# Side-chain preferences at an antibody interface with a bacterial GIY-YIG domain

The target, a bacterial GIY-YIG domain-containing protein: MVWSLYILRCGDGTLYTGVATDVARRLGEHQAQGPKAAKYVRGRAPLELVHTREVGTRSEALKEEWRIKRLSRAQKEALLLV

The starting antibody Fv: VH: EVQLQQSGGELAKPGASVKMSCKSSGYFDLLLQIHWAKQAAGAGLEWIGYIMPEAGNEAYNAAFKGKATLAADKSSSTAYMAAAALTSEDSAVYYCARNKGGLLAYWGQGTTLTVSS VL: DVLMTQAPLTLPVSLGDQASISCRSSQALNLGSLNNYLEWYLQKPGQSPALLIYKASNRASGVPDRFSGSGSGTDFTLKISRVEAEDLGVYYCFQRLFFQKTFGGGTKLEIK

The site spans strand residues L47 to T52, the segment from R9 to T14, a helix bearing V23, A24, L27 and Q31, and the C-terminal stretch from R73 to V82. Binder residues take the prefix H: or L: for the heavy or light chain and are numbered sequentially along each chain, not by an antibody scheme. Target residues have no prefix.

Every structure and effect reported here is computed rather than measured. Each variant is built on, and compared with, the reference, meaning the best design up to that point.

## The strand face and its borders

The first variant combines H:L31->R with L:S33->D. The leucine lies against L49, T52 and L81, and the serine against E77. With these mutations, the predicted complex appears far less stable than the reference, and no reliable pose emerges. Charge on a largely nonpolar patch and an acid beside E77 are both plausible liabilities.

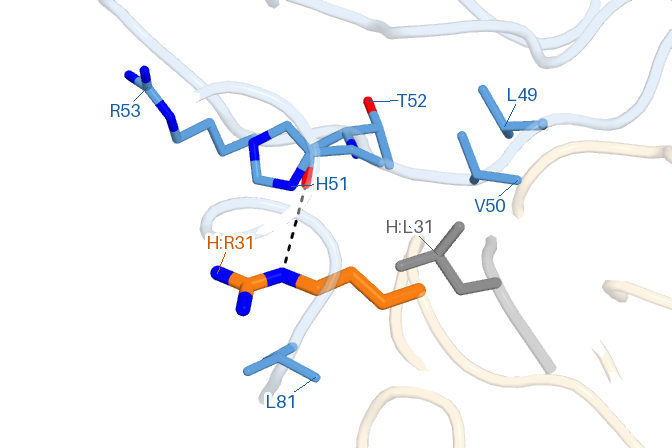
H:L31->R near L49, V50, T52 and L81, with the old side chain gray, the new one orange and target residues blue. Dashes in these pictures mark polar contacts in a single prediction; the text counts only contacts that most of the models share.

H:L31->Y replaces the same leucine, together with H:A55->S at a position that grazes A24 and L27. The pair is predicted to impair binding severely. The binder's placement becomes uncertain, so contacts offer no explanation, although tyrosine may be too bulky for the leucine's space.

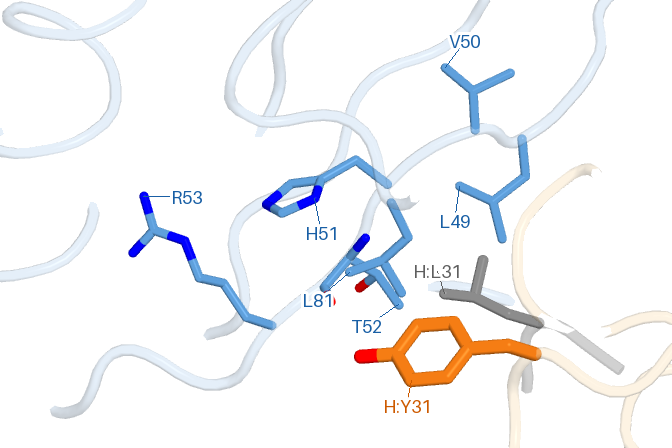
H:L31->Y near L49 to R53 and L81, laid onto the reference pose.

H:G101->K adds a side chain where glycine hardly reaches L81, while L:K101->W removes a salt bridge to E48. The predicted effect on binding is favorable, and this variant becomes the reference. The new lysine rests on L81 and the tryptophan on E48. H:L31 gains V50, H:Q33 hydrogen-bonds to E48, and H:N57 bonds to the L47 backbone. Some packing on V82 and E77 is lost. Closer contact along the strand may outweigh the salt bridge, but neither mutation can be credited alone.

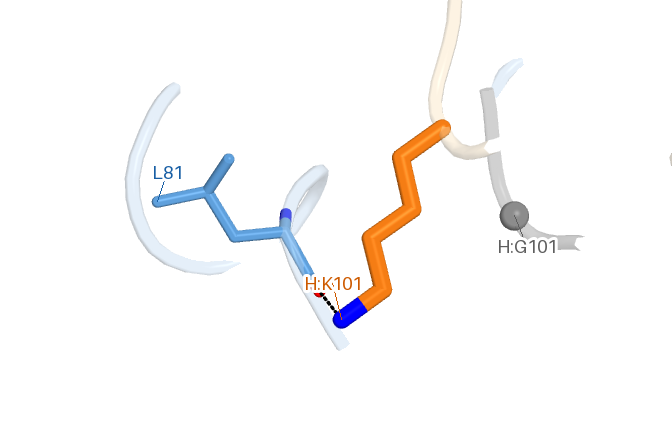
H:G101->K beside L81.

H:L30->H alters a leucine covering V23, L49 and T52, and H:E54->M a residue at the fringe of A24. Once both are made, the binder is expected to grip the target far more loosely than the reference. The pose shifts, the histidine only skims L49 and T52, and the methionine finds no lasting partner. H:A59 also leaves P46. Loss of nonpolar coverage is a likely contributor.

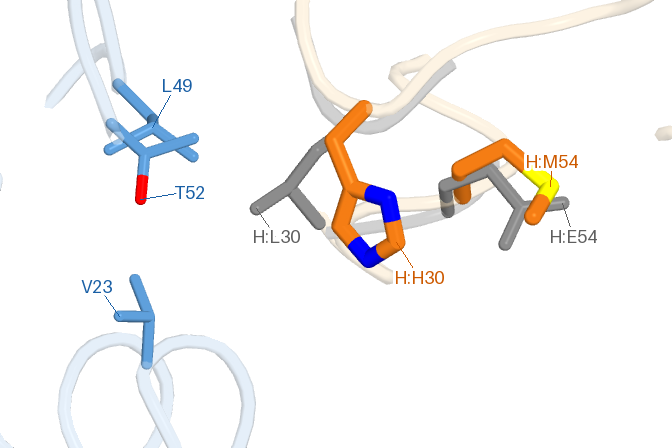
H:L30->H and H:E54->M with V23, L49 and T52.

## The loop from G11 to G13 and its surroundings

The next variant carries H:L31->G, H:Y50->N, L:L31->I and L:F99->M. In the reference, H:L31 spans L49 to T52, H:Y50 brushes L47 and E48, and L:L31 sits on G13. L:F99 packs against G11 and P46 and forms a backbone hydrogen bond with G11. Together the mutations greatly weaken predicted binding, leaving no dependable pose. Removing a leucine side chain and two aromatic rings probably strips away too much packing surface.

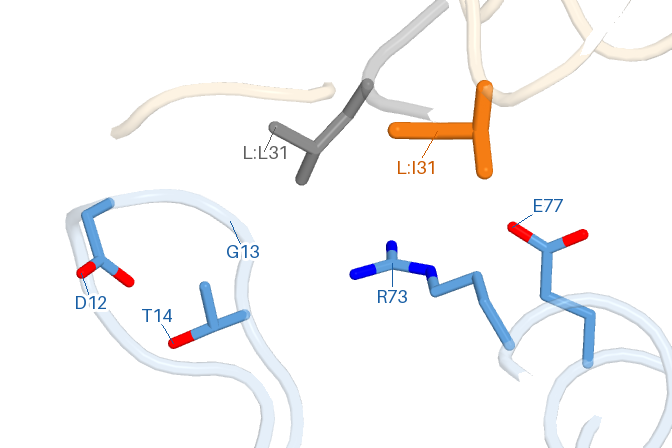
L:L31->I near D12, G13, T14, R73 and E77, laid onto the reference pose.

H:M52->D changes a methionine resting on L49, and L:F98->H a ring resting on D12. The modelled complex appears much less stable than the reference, and its arrangement is unresolved. An aspartate against L49, close to the acidic E48, would be costly to bury, though the histidine may share responsibility.

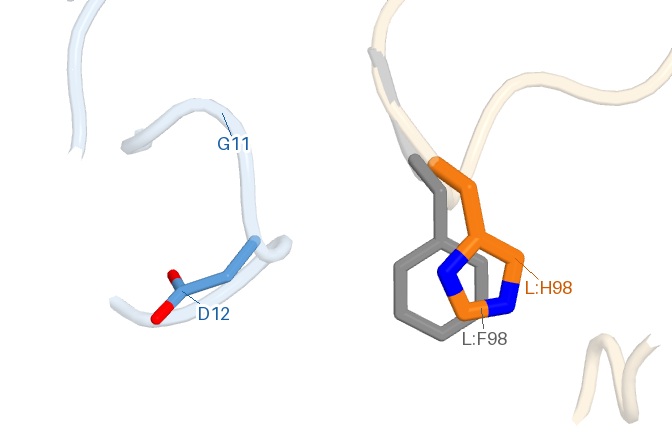
L:F98->H near G11 and D12, laid onto the reference pose.

H:Y50->F removes a hydroxyl near L47 and E48, while L:F98->N takes the ring away from D12. This pair is predicted to impair binding heavily. Without a trustworthy pose the cause remains open, although asparagine may be too short to replace the phenylalanine's contact.

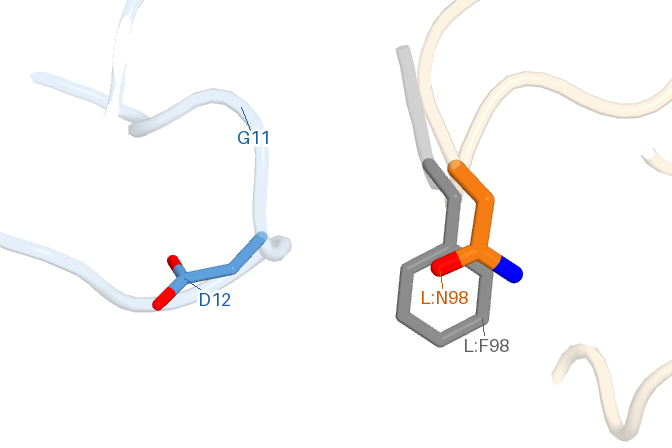
L:F98->N beside G11 and D12.

L:S33->R replaces a serine that hydrogen-bonds to E77, and L:F99->M again replaces the ring on G11 and P46. The computed effect on binding is strongly detrimental, with no settled pose. Arginine could in principle pair with E77, but it may be crowded there or repelled by R73. Methionine may also fit the loop less well than a flat ring.

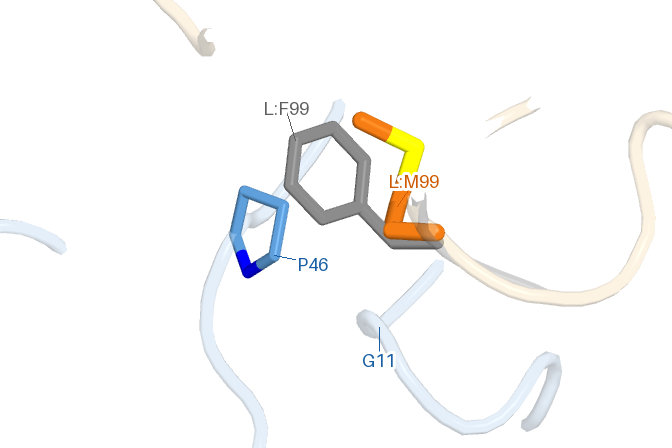
L:F99->M beside G11 and P46.

## The helices and the region around E48

H:A55->P and L:K55->L modify two marginal contacts, the former with A24, L27 and L49, the latter with L81. The binder is expected to hold the target much more loosely than the reference does. Nevertheless, proline packs on L27, leucine on L81, H:N57 on Q31 and L:Y37 on R9, while H:L30 loses T52. These contacts do not explain so large a decline, though proline might strain the loop.

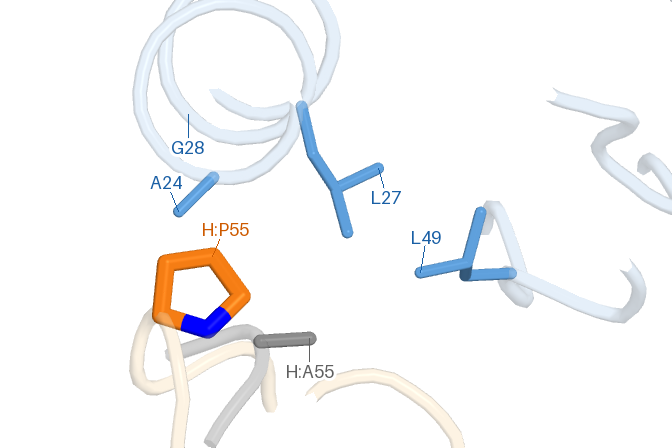
H:A55->P with A24, L27, G28 and L49.

Another variant joins H:L31->I and H:M52->F, both at residues lying on L49, with L:L31->Q over G13 and L:S33->K at the hydrogen bond to E77. The set sharply weakens predicted binding and yields no credible pose. The heavy-chain mutations preserve hydrophobicity, so shape may matter on the strand, but the light-chain mutations could equally be responsible.

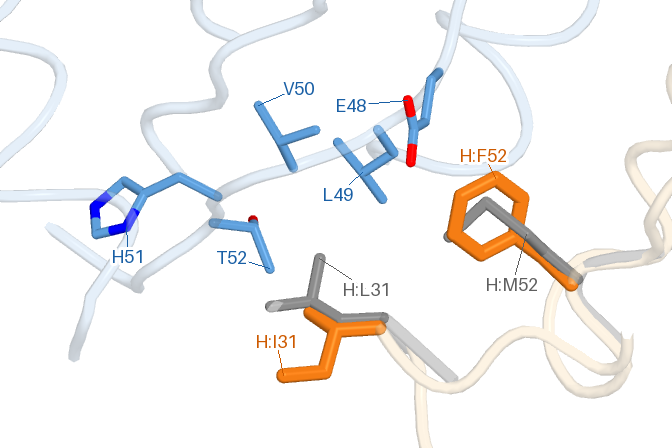
H:L31->I and H:M52->F along E48 to T52, laid onto the reference pose.

H:Q33->K is made alone, at a glutamine that packs against E48 and hydrogen-bonds to it. The predicted complex appears less stable than the reference. Lysine does form a salt bridge with E48, and L:N35 gains contact with E77. However, H:N57 loses the L47 backbone, H:A59 loses P46, and L:F99 no longer packs on G11. In this background the ion pair seems to come at the expense of the surrounding fit.

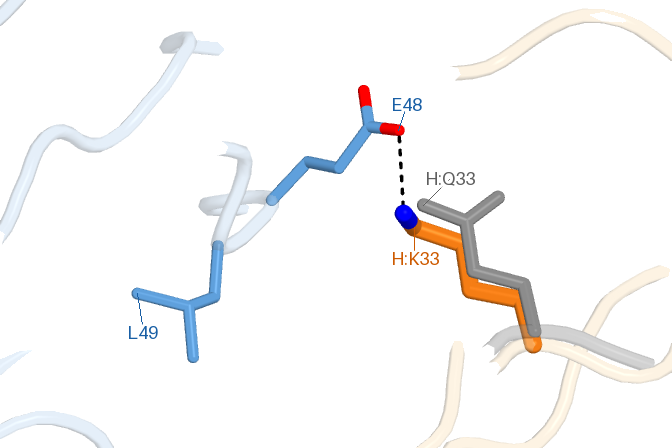
H:Q33->K with E48 and L49.

L:R96->K changes an arginine that pairs with E48 but lies close to the like charge of R9. It accompanies L:F99->V, at the ring on G11 and P46. The two are predicted to impair binding greatly, and the binder has no well-defined placement. Lysine would keep a positive charge near R9, and valine probably covers less of the loop.

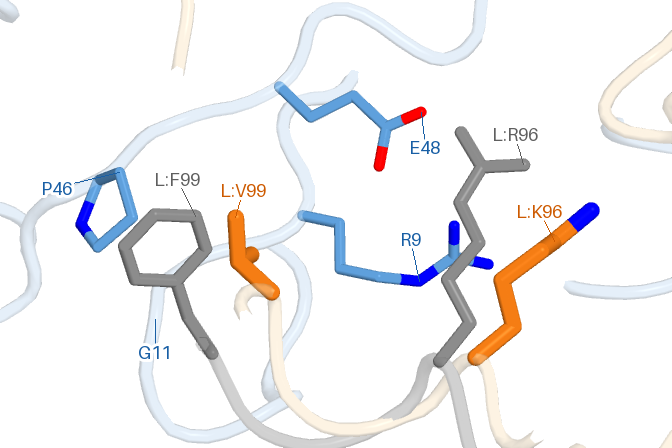
L:F99->V and L:R96->K with R9, G11, P46 and E48.

## The C-terminal end and the rim of the site

H:G102->L, a single mutation, adds a side chain where the reference makes no persistent contact. Its predicted effect on binding is favorable, and it joins the reference. The leucine packs against V50 and L80, probably filling a vacant nonpolar space between the strand and the C-terminal helix. Here the gain can be assigned to one residue.

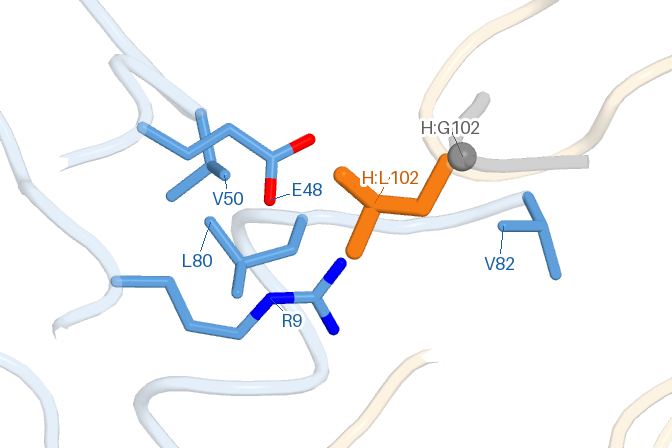
H:G102->L among R9, E48, V50, L80 and V82.

L:S33->G removes a side chain that now touches R73 and hydrogen-bonds to E77. L:R96->H replaces the arginine that pairs with E48 and forms a backbone hydrogen bond to R9, despite their like charges. With both made, the binder is expected to grip more tightly, and the variant becomes the reference. Glycine makes no stable contact. Histidine gives up the salt bridge but keeps the backbone bond and adds another hydrogen bond to R9. H:N57 also bonds to Q31, and L:Y37 to R73. Relief of repulsion from R9 is a reasonable interpretation, although the glycine may contribute.

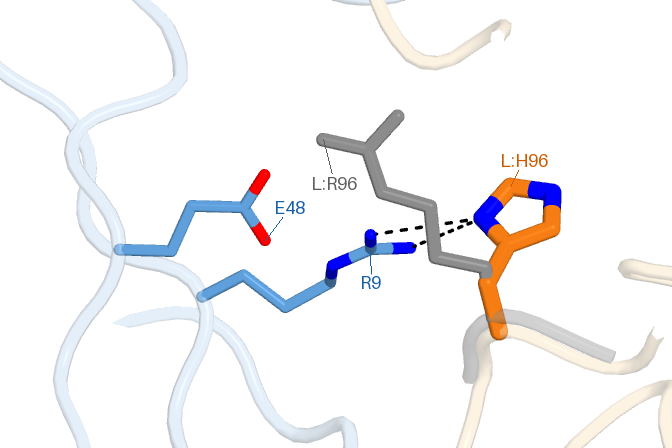
L:R96->H with R9 and E48.

H:Q33->K returns at the hydrogen bond to E48, now with H:A55->Y, L:L31->M and L:F98->R. The alanine only grazes A24, L27 and L49, the leucine covers G13, T14 and R73, and the phenylalanine lies on D12. The combination strengthens predicted binding, and all four mutations are carried forward.

Tyrosine packs on V23, A24 and L49, methionine keeps the leucine's partners, and arginine bonds to the D12 backbone. Lysine pairs with E48 and bonds to the L49 backbone. H:N57 exchanges Q31 for that same backbone, while H:L30 loses L49. Since H:Q33->K was unfavorable alone, it may suit the altered surroundings, or its companions may simply offset its cost.

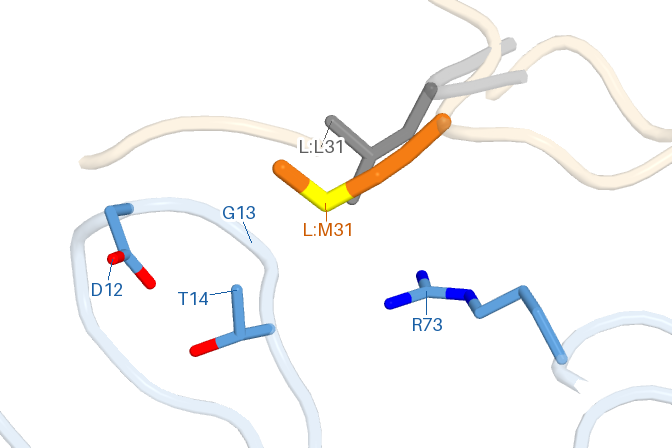
L:L31->M with D12, G13, T14 and R73.

H:N57->Y, L:N35->D, L:Y37->K and L:R98->H each alter a hydrogen-bonding residue. H:N57 bonds to the backbone of L47 and L49 and touches L27, while L:N35 bonds to E77 and touches L81. L:Y37 bonds to R73 and E77, and L:R98 to the D12 backbone. The modelled complex appears far less stable than the reference. The new tyrosine lies on Q31 without the strand bonds, the aspartate sits near the like charge of E77, and the histidine scarcely reaches G11 and D12. A salt bridge from L:K37 to E77 and packing of H:Y55 on L27 apparently cannot compensate.

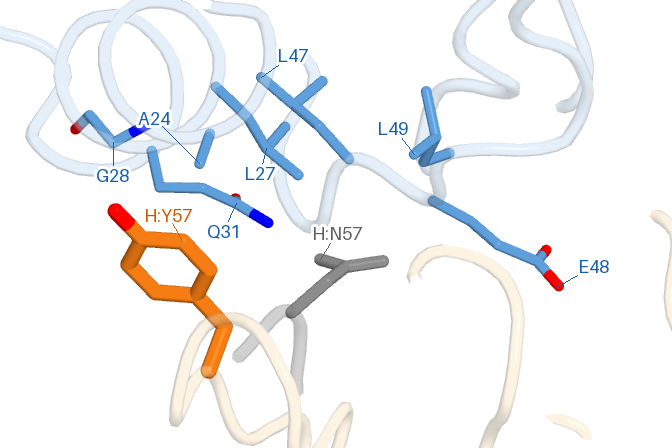
H:N57->Y with A24, L27, G28, Q31 and L47 to L49.

H:Y55->I and H:N57->Q change the ring on V23, A24 and L49 and the asparagine bonded to the strand. They come with L:M31->E, over G13, T14 and R73, and L:W101->Y, against E48. This set is predicted to impair binding, and the reference stands. Isoleucine loses V23, glutamine bonds to Q31 instead of the strand, glutamate loses T14, and H:A59 leaves P46. L:Y101 gains hydrogen bonds to R9 and E48, and H:L31 gains T52, but these seem insufficient to replace the lost contacts.

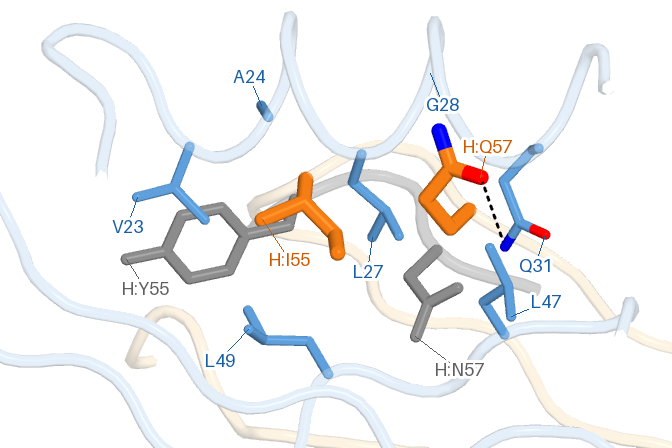
H:Y55->I and H:N57->Q with V23, A24, L27, Q31, L47 and L49.

## What the target asks of a binder

The best design carries H:Q33->K, H:A55->Y, H:G101->K, H:G102->L, L:L31->M, L:S33->G, L:R96->H, L:F98->R and L:K101->W. It has a confidently modelled interface and is predicted to bind far better than the starting antibody.

Its sequence: VH: EVQLQQSGGELAKPGASVKMSCKSSGYFDLLLKIHWAKQAAGAGLEWIGYIMPEYGNEAYNAAFKGKATLAADKSSSTAYMAAAALTSEDSAVYYCARNKKLLLAYWGQGTTLTVSS VL: DVLMTQAPLTLPVSLGDQASISCRSSQALNMGGLNNYLEWYLQKPGQSPALLIYKASNRASGVPDRFSGSGSGTDFTLKISRVEAEDLGVYYCFQHLRFQWTFGGGTKLEIK

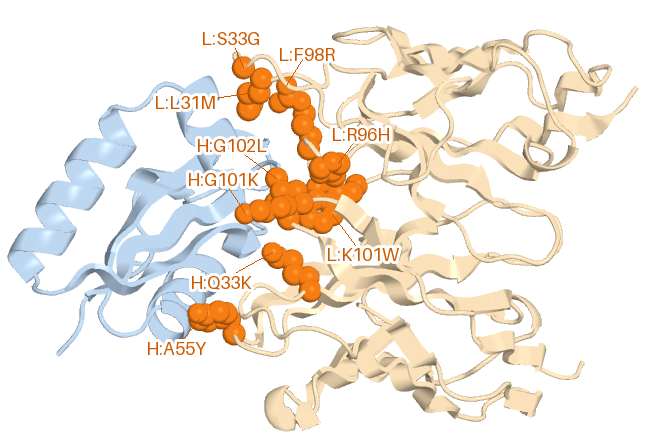
The whole final complex, with the target pale blue, the binder pale orange and side chains that differ from the start as orange spheres.

The predictions favor nonpolar coverage of L49 and V50, supplied by H:L31, H:M52 and H:L102, with H:Y55 extending it to V23 and A24. H:L102, which finally rests on V50 and L81, has the clearest individual support, while H:K101 and H:L103 cover V82. Over the target's loops, the favored residues are a long nonpolar L:M31 on G13 and an aromatic L:F99 on G11 and P46.

The preferred polar contacts include backbone hydrogen bonds, from H:N57 to L47 and L49 and from L:R98 to D12. E77 is met by the neutral donors L:N35 and L:Y37, R9 by L:H96, and E48 by H:Y50, L:W101 and H:K33, the last supported only in combination.

The predictions discourage replacing H:L31 or L:F99, placing a charge at L:33, and setting like charges beside R9 or E77, although these inferences rest on mutations made together. They also argue against gaining a salt bridge at the cost of neighboring packing and backbone hydrogen bonds.